A surface that mixes exposed hydrocarbon with carboxylates asks a partner to cover the nonpolar patches without stranding the charges beside them. This site on a DUF4198 domain-containing protein from Vibrio posed that problem, with leucine and phenylalanine lying among acidic residues on strands flanked by loops.

Target sequence: MLIMSVSFMFDFFKPYKLKISPEVNGVIKKQGEPVKNMEVTLLAGLNDYKEVIAFTDRDGRFHFDELIQGLWFKPSALNTNVIGIQITAKFNNHDVLLWSSDSGLSIHDYITNNLKNLECDIESQESEYHFKNRVVEKGADHLVFGVCKLSGFDSKYQEEE

Starting binder, an 89-residue miniprotein: MRKTALENLQEILEILEEEKRRGANVTGAIRAVRYAIRLIKRGQRNFTLAVFFRIERGGRTTYKQFSVEGDPSDEELREILEELRRIVR

In silico complex, binder last:
Amino acid sequence: MLIMSVSFMFDFFKPYKLKISPEVNGVIKKQGEPVKNMEVTLLAGLNDYKEVIAFTDRDGRFHFDELIQGLWFKPSALNTNVIGIQITAKFNNHDVLLWSSDSGLSIHDYITNNLKNLECDIESQESEYHFKNRVVEKGADHLVFGVCKLSGFDSKYQEEE
Amino acid sequence: MRKTALENLQEILEILEEEKRRGANVTGAIRAVRYAIRLIKRGQRNFTLAVFFRIERGGRTTYKQFSVEGDPSDEELREILEELRRIVR
Repeated sequence: MLIMSVSFMFDFFKPYKLKISPEVNGVIKKQGEPVKNMEVTLLAGLNDYKEVIAFTDRDGRFHFDELIQGLWFKPSALNTNVIGIQITAKFNNHDVLLWSSDSGLSIHDYITNNLKNLECDIESQESEYHFKNRVVEKGADHLVFGVCKLSGFDSKYQEEE
Repeated sequence: MRKTALENLQEILEILEEEKRRGANVTGAIRAVRYAIRLIKRGQRNFTLAVFFRIERGGRTTYKQFSVEGDPSDEELREILEELRRIVR
């Protein structure tokens, strides 16, 4: 049973809407074979968050619709306002990080393009992907963490061990 | 960098790792905190930290996000630590 009545009432009356996650399509495999019935959780938001749970199908695929968050005040580029997106899968009674990103007040192409077709091996080592900031001169790199294979990054790192 | 900021982040990490052992979905939060610790140890304080977690305690589910962009103060991190301690109690 979802307890959404209070959240729905707040969002309905809020004058500003913010896209906090694009549509997500992905596939989870283990050693080349799809993993079915795996619980996948999407958490996304700005100073709050929405949670959506999906399960992989027999082909190991999962899907989330894009998410919109209502806001009482127009979002500002002032300090501390970033949209977070985290996707985890429950494997052997623990959560594996498929995707973790932070972006200012908008969803950039590196997020939308990679979440359109996210390819994951549940036993892969987590990687740190860097995408150069092409909007803000001398801006910090955009970072994505997770076990999935991404494209369009400028550099990729994995921790020892 | 003051040791107080690093100490607060390390305590936050310890709580999150214990909650992970208890079954909470805090994996992304742990990654964010580990990244911040790494930057502080390298002398860099200009970073973005978004910590999302869901913790179930006593039949209640608590959802929290902490977002920090820039150079967080020792006090800012201590407030986050105290809130986390309250949630997991």

All structures and binding outcomes described here were computed, and none was measured. The binder met the target mainly through its second helix and two strands. Each variant was made by mutating the baseline, the best binder up to that point, and was compared with it.

Arg31Asp reversed a charge on the second helix, where arginine had lain against the target's Leu97 and Phe145 and formed salt bridges with Glu126 and Glu159. Our calculations indicated that the mutation was roughly neutral toward complex formation. Aspartate still touched Phe145 but faced the like charge of Glu126. The salt bridges appeared dispensable, although new contacts from the binder's first strand may have compensated.

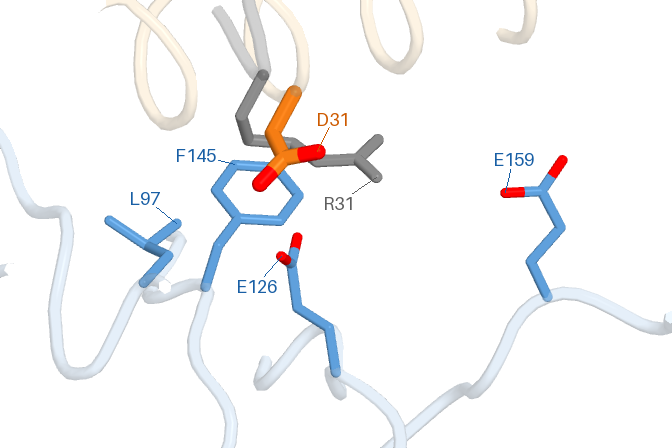
Arg31Asp beside the target's Leu97, Glu126, Phe145 and Glu159, with the old side chain gray, the new one orange and target residues blue. In every panel, a dashed line is a polar contact in that particular model; some don't hold up in repeat predictions, and the text doesn't count them.

Thr27Ser removed a methyl group from a residue on the same helix that touched the target's Leu97 and hydrogen-bonded to the Asp95 backbone. Carrying it, the binder was predicted to be about as strong as the baseline. Serine lost Leu97 but bonded more extensively to Asp95, perhaps an even trade of nonpolar for polar contact.

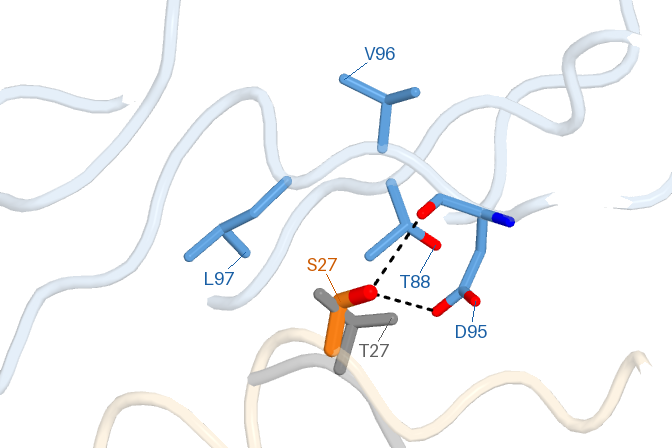
Thr27Ser with the target's Asp95, Val96 and Leu97.

Arg31Leu+Phe52Tyr+Arg54Lys+Tyr63Asp altered the helix and both strands. Besides the Arg31 contacts, it involved Phe52, which covered the target's Leu43, Ala44, Gly45, Gly84 and Gln86; Arg54, which paired with Glu51; and Tyr63, which engaged Tyr49 and Glu51. The modelled complex bound less tightly than the baseline. The binder shifted, and although Leu31 kept the target's Leu97, Tyr52 only grazed Asp48, while Lys54 and Asp63 disengaged. Loss of the strand contacts was a likely cause, but no single mutation could be blamed.

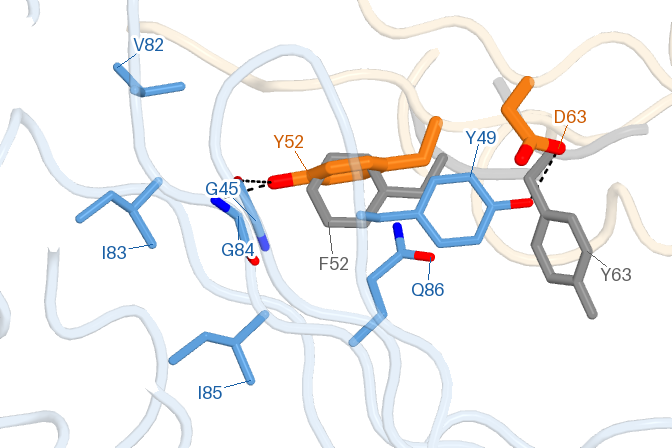
Phe52Tyr and Tyr63Asp near the target's Gly45, Tyr49, Gly84 and Gln86.

In Lys20Arg+Asn25Asp+Thr27Ser+Lys64Glu, the two lysines had only brushed the target's Asp95 and Tyr49, respectively, while the loop residue Asn25 had hydrogen-bonded to Thr88 and, like Thr27, touched Asp95. Predicted binding suffered severely, and the binder could not be placed reliably. Thr27Ser had been tolerated alone, so suspicion fell on the other mutations or their combination, possibly through added negative charge near an acidic surface.

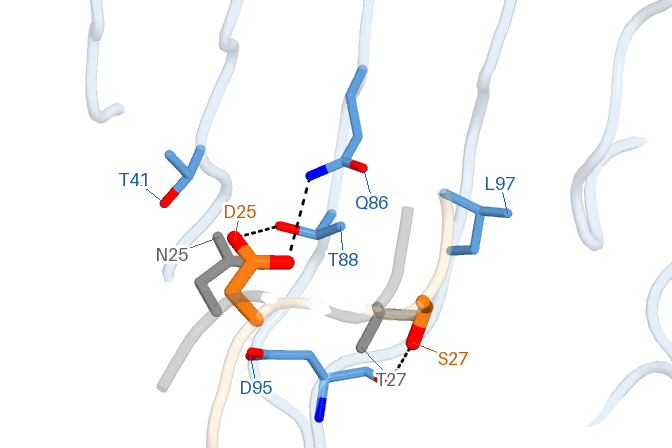
Asn25Asp and Thr27Ser near the target's Thr88, Asp95 and Leu97.

Glu69Asp shortened a second-strand side chain that rested on the target's Thr80. Against the baseline, the variant tied on computed affinity. Aspartate no longer reached the target consistently, suggesting that this contact contributed little.

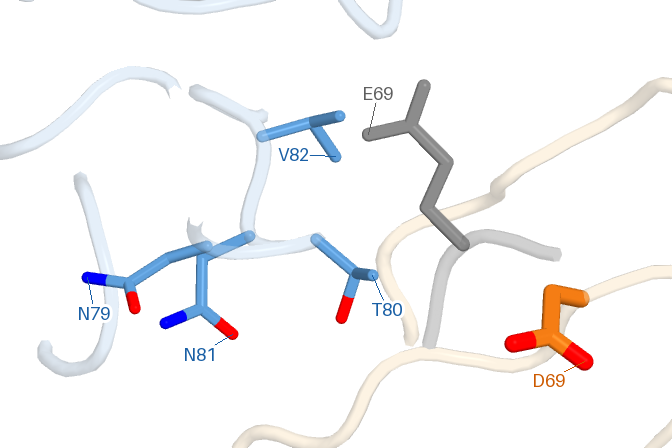
Glu69Asp near the target's Thr80, Asn81 and Val82.

Gln65Phe replaced a second-strand amide that lay against the target's Leu46 and Asn47 and hydrogen-bonded to the backbone of Asn47 and Asp48. The calculations indicated little effect on complex formation. The ring kept the contacts with Leu46 and Asn47 without the hydrogen bonds, so covering this loop may have served as well as bonding to it.

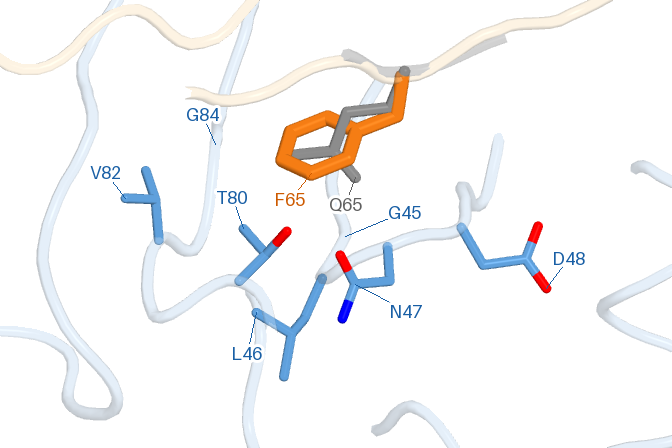
Gln65Phe beside the target's Leu46, Asn47 and Asp48.

Asn25Asp+Ile40Tyr+Gln44Arg+Glu69Arg changed two residues that stood clear of the target, along with Asn25, by the target's Thr88 and Asp95, and Glu69, by Thr80. The resulting binder was expected to be about as strong as the baseline. Asp25 hydrogen-bonded to the target's Gln86 despite the nearby charge of Asp95, Arg69 skimmed Thr80, and the other two stayed clear. Asn25Asp was therefore tolerable in at least one setting.

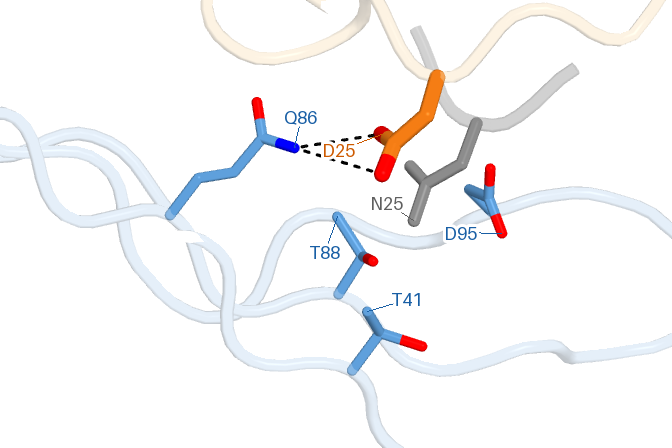
Asn25Asp among the target's Gln86, Thr88 and Asp95.

Arg54Met removed the first-strand charge that paired with the target's Glu51. The modelled complex bound about as tightly as the baseline. Methionine made only glancing contact with Glu51. Salt bridges often gain little over separately hydrated charges, which may have been the case here.

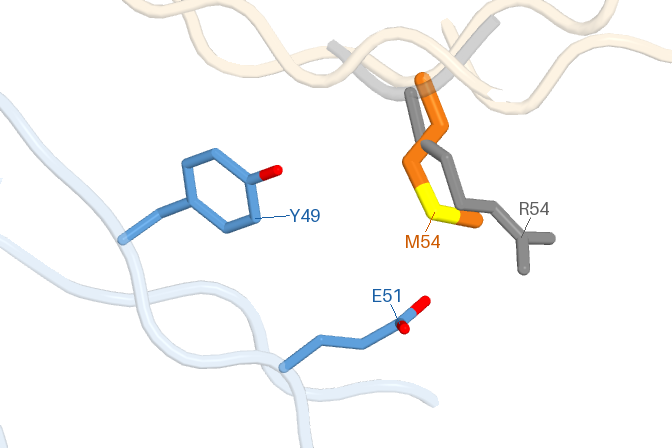
Arg54Met beside the target's Tyr49 and Glu51.

Ala24Asn+Asn25Pro+Arg38Gln+Phe52Tyr altered the binder's loop by the target's Asp95 and Thr88, the helix residue paired with Glu128, and the ring over Gly45 and Gly84. Predicted binding deteriorated sharply, and no dependable arrangement of the complex emerged. A loop constrained by proline, a lost salt bridge and a hydroxyl needing a partner were all possible causes that could not be separated.

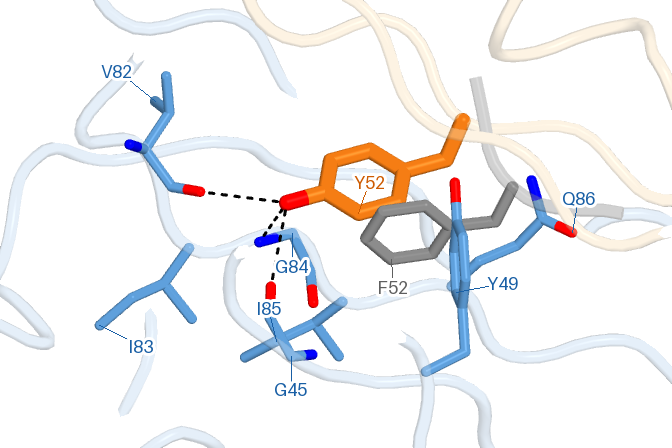
Phe52Tyr near the target's Gly45, Ile83, Gly84 and Gln86.

Thr27Ser+Gly28Ala+Lys64Asn+Glu69Ser changed Thr27, by the target's Asp95 and Leu97; Gly28, which grazed Gln86 and Leu97; Lys64, which grazed Tyr49; and Glu69, on Thr80. The variant drew level with the baseline on predicted affinity. Ala28 settled against the target's Gln86, Ser27 and Asn64 made only faint contacts, and Ser69 made none that lasted. Small gains and losses may have cancelled.

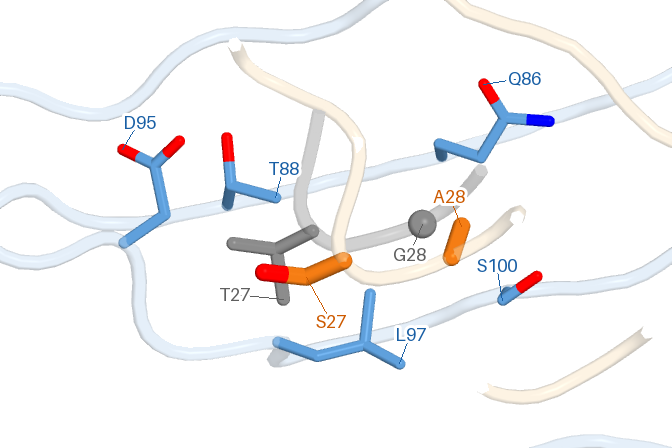
Thr27Ser and Gly28Ala near the target's Gln86, Asp95 and Leu97.

Ala24Arg put a long cation at a loop position that had just brushed the target's Asp95. Our calculations indicated that it disfavored complex formation. Arginine formed no salt bridge with Asp95, while the binder's Phe52 lost the target's Ala44 and Gln65 loosened from Asn47 and Asp48. The local contacts did not explain these distant losses.

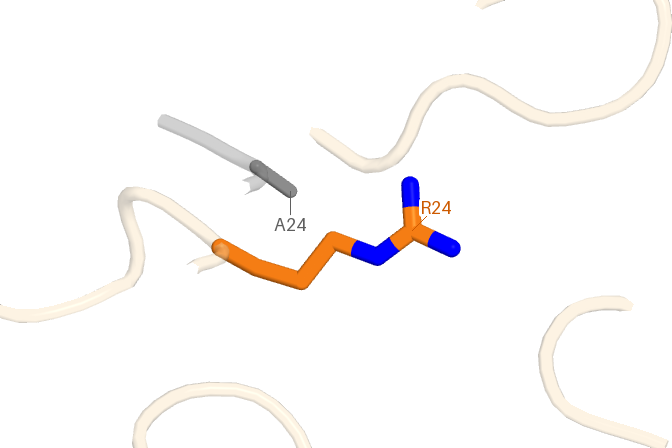
Ala24Arg, with no target residue close enough to be drawn.

Lys20Tyr introduced a ring on the first helix, where lysine had scarcely reached the target's Asp95. Carrying it, the binder was predicted to be stronger, and it became the baseline. Tyrosine lay against the target's His94 and made a hydrogen bond with it involving backbone, which plausibly helped by extending the interface.

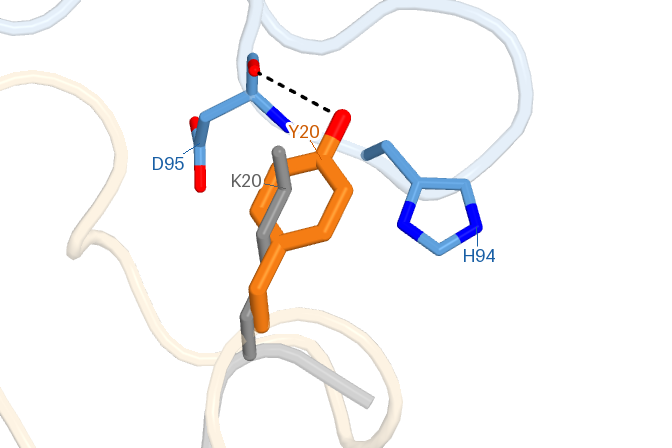
Lys20Tyr beside the target's His94 and Asp95.

Thr27Leu+Arg31Asp+Leu39Glu+Glu69Ser was built on that Tyr20 binder. Thr27 had touched the target's Asp95 and Leu97; Arg31 had touched Leu97 and Phe145 and paired with Glu126 and Glu159; Leu39 had been clear of the target; and Glu69 had met Thr80. The modelled complex bound more tightly, and all four mutations were carried forward.

Leu27 spread across the target's Asp95, Val96 and Leu97, and Asp31 touched Phe145 beside Glu126. Glu39 and Ser69 made no lasting contact, and the binder's Tyr20 left the target's His94. Greater nonpolar coverage by leucine was an attractive explanation, since Arg31Asp alone and an earlier combination containing Glu69Ser had been neutral, but Thr27Leu was never isolated.

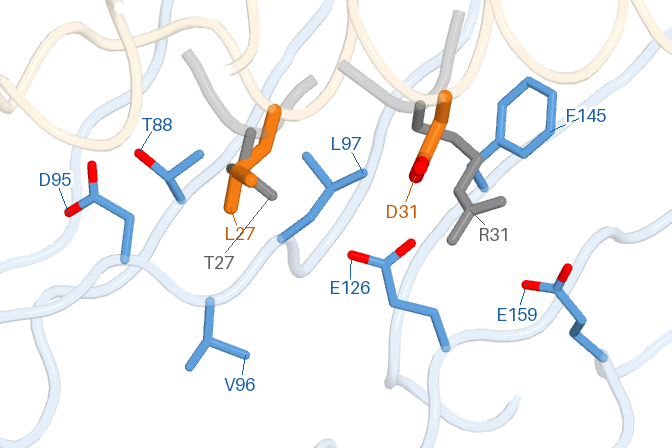
Thr27Leu and Arg31Asp near the target's Asp95, Val96, Leu97, Glu126 and Phe145.

In Ala36Val+Asn46Glu+Ala50Pro+Phe52Arg, Ala36 had been clear of the target, Asn46 had bonded to the backbone of the target's Lys138, and Ala50 had made a backbone hydrogen bond with Asp102. Phe52 had covered the target's Tyr49, Gly84, Ile85 and Gln86. Predicted binding suffered greatly. Val36 stayed clear and Glu46 disengaged, while Pro50, which has no amide hydrogen, touched the target's Val82 and Asp102 without the hydrogen bond. Arg52 gained a salt bridge to Asp102 but lost Ile85 and Gln86. The new ion pair apparently could not offset the disruption along the binder's first strand.

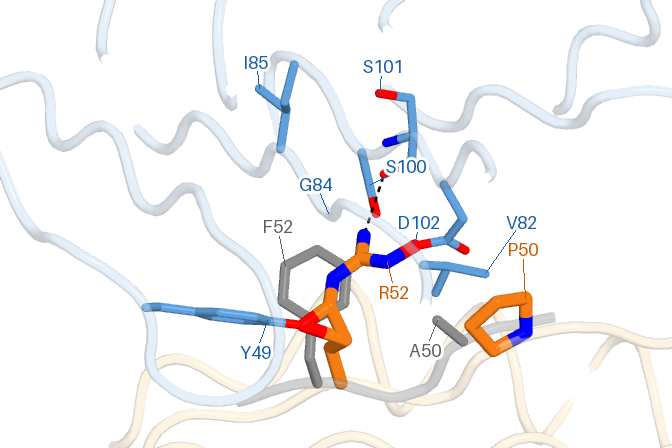
Ala50Pro and Phe52Arg near the target's Tyr49, Val82, Gly84 and Asp102.

Asp31Leu removed the carboxylate that touched the target's Phe145 and faced Glu126. Against the baseline, the variant tied on computed affinity. Leucine contacted both residues without the repulsion, though the binder's Leu27 slipped off the target's Asp95. With cationic, anionic and nonpolar residues all accepted, position 31 seemed largely indifferent to charge.

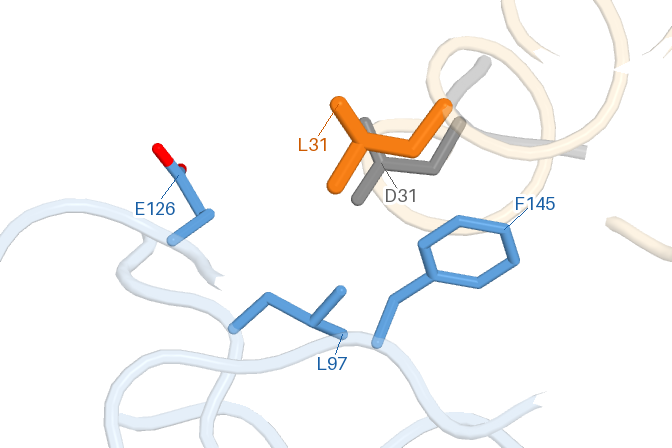
Asp31Leu beside the target's Leu97, Glu126 and Phe145.

Leu49Glu charged a first-strand position that lightly touched the target's Asp102 and Leu143. The calculations indicated that it was neutral toward complex formation. Glutamate lay against Leu143 but close to the charge of Asp102, and the binder's contacts around the target's Tyr49 rearranged. Closer packing may have balanced the repulsion.

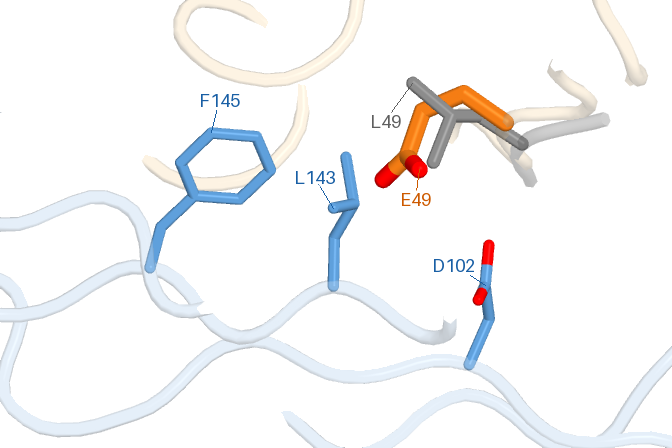
Leu49Glu near the target's Asp102, Leu143 and Phe145.

Tyr20Phe+Phe47Tyr+Leu49Tyr+Phe52Tyr removed one hydroxyl and introduced three. Tyr20 had by now bonded to the backbone of the target's Asp95, Phe47 had grazed Ala140, Leu49 had grazed Asp102 and Leu143, and Phe52 had covered Tyr49 and Gly84 through Gln86. The binder was predicted to be much weaker than the baseline.

Phe20 lost its hydrogen bond, Tyr47 remained marginal, and the new tyrosine at 49 met the target's Leu143. Tyr52 bonded to the backbone of the target's Ile83 but gave up Ile85 and Gln86. Every variant altering Phe52 had fared poorly, which suggested a preference for the plain ring, although other mutations had always accompanied the change.

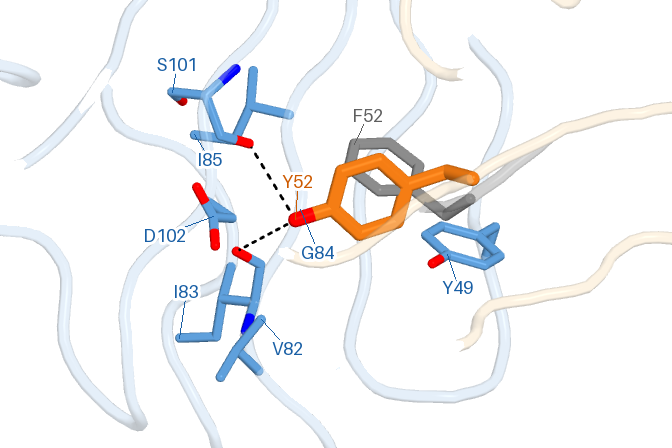
Phe52Tyr among the target's Tyr49, Ile83, Gly84 and Ile85.

Tyr20Lys restored the original first-helix residue, giving up the hydrogen bond to the target's Asp95 backbone. The modelled complex bound more tightly, and the reversion was kept. Lysine itself made no persistent contact, but the binder's Phe52 moved from the target's Tyr49, Ile85 and Gln86 toward Val82, Ile83 and Asp102. The contacts offered no clear explanation, although tyrosine's earlier advantage may have depended on the His94 interaction it had since lost.

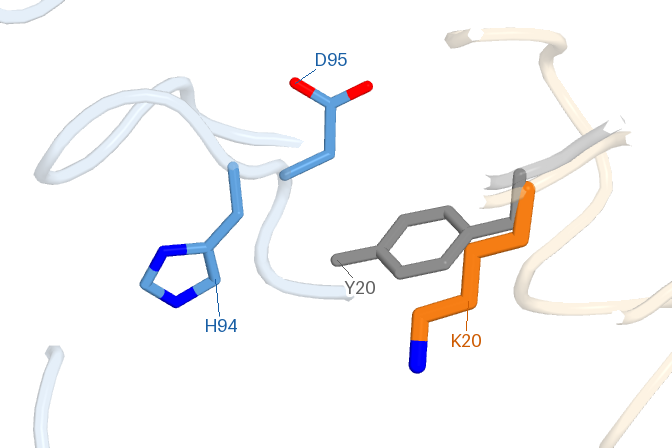
Tyr20Lys near the target's His94 and Asp95.

This variant was the best overall. It differed from the start by Thr27Leu+Arg31Asp+Leu39Glu+Glu69Ser and was predicted to bind far better, with a confidently modelled interface.

Final binder: MRKTALENLQEILEILEEEKRRGANVLGAIDAVRYAIREIKRGQRNFTLAVFFRIERGGRTTYKQFSVSGDPSDEELREILEELRRIVR

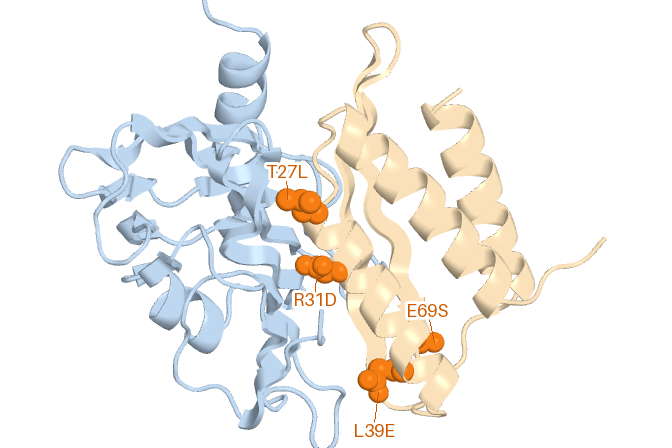
The final complex, with the target pale blue, the binder pale orange and side chains that differ from the start shown as orange spheres.

Taken together, the predictions favored broad nonpolar and aromatic coverage of this site. On the binder's second helix, that meant leucine at 27 over the target's Asp95 to Leu97, and Tyr35, which was never varied, over Glu128, His130, Leu143 and Phe145. Arg38 added a salt bridge to the target's Glu128. On the strands, the favored arrangement placed alanine at 50 against the target's Asp102, phenylalanine at 52 over Val82 to Gly84, and tyrosine at 63 against Leu43 and Asn47 to Tyr49. Support for these choices came from contacts and combined mutations, so their separate contributions remained uncertain.

Binder positions 31, 49, 54, 65 and 69 each accepted a change of chemistry, and the best residue at 20 depended on the rest of the sequence. The predictions argued against arginine at 24 and, less directly, against replacing Phe52 or Tyr63 or putting proline at 25 or 50. Despite the target's many carboxylates, they favored preserving close packing over adding charges to match them.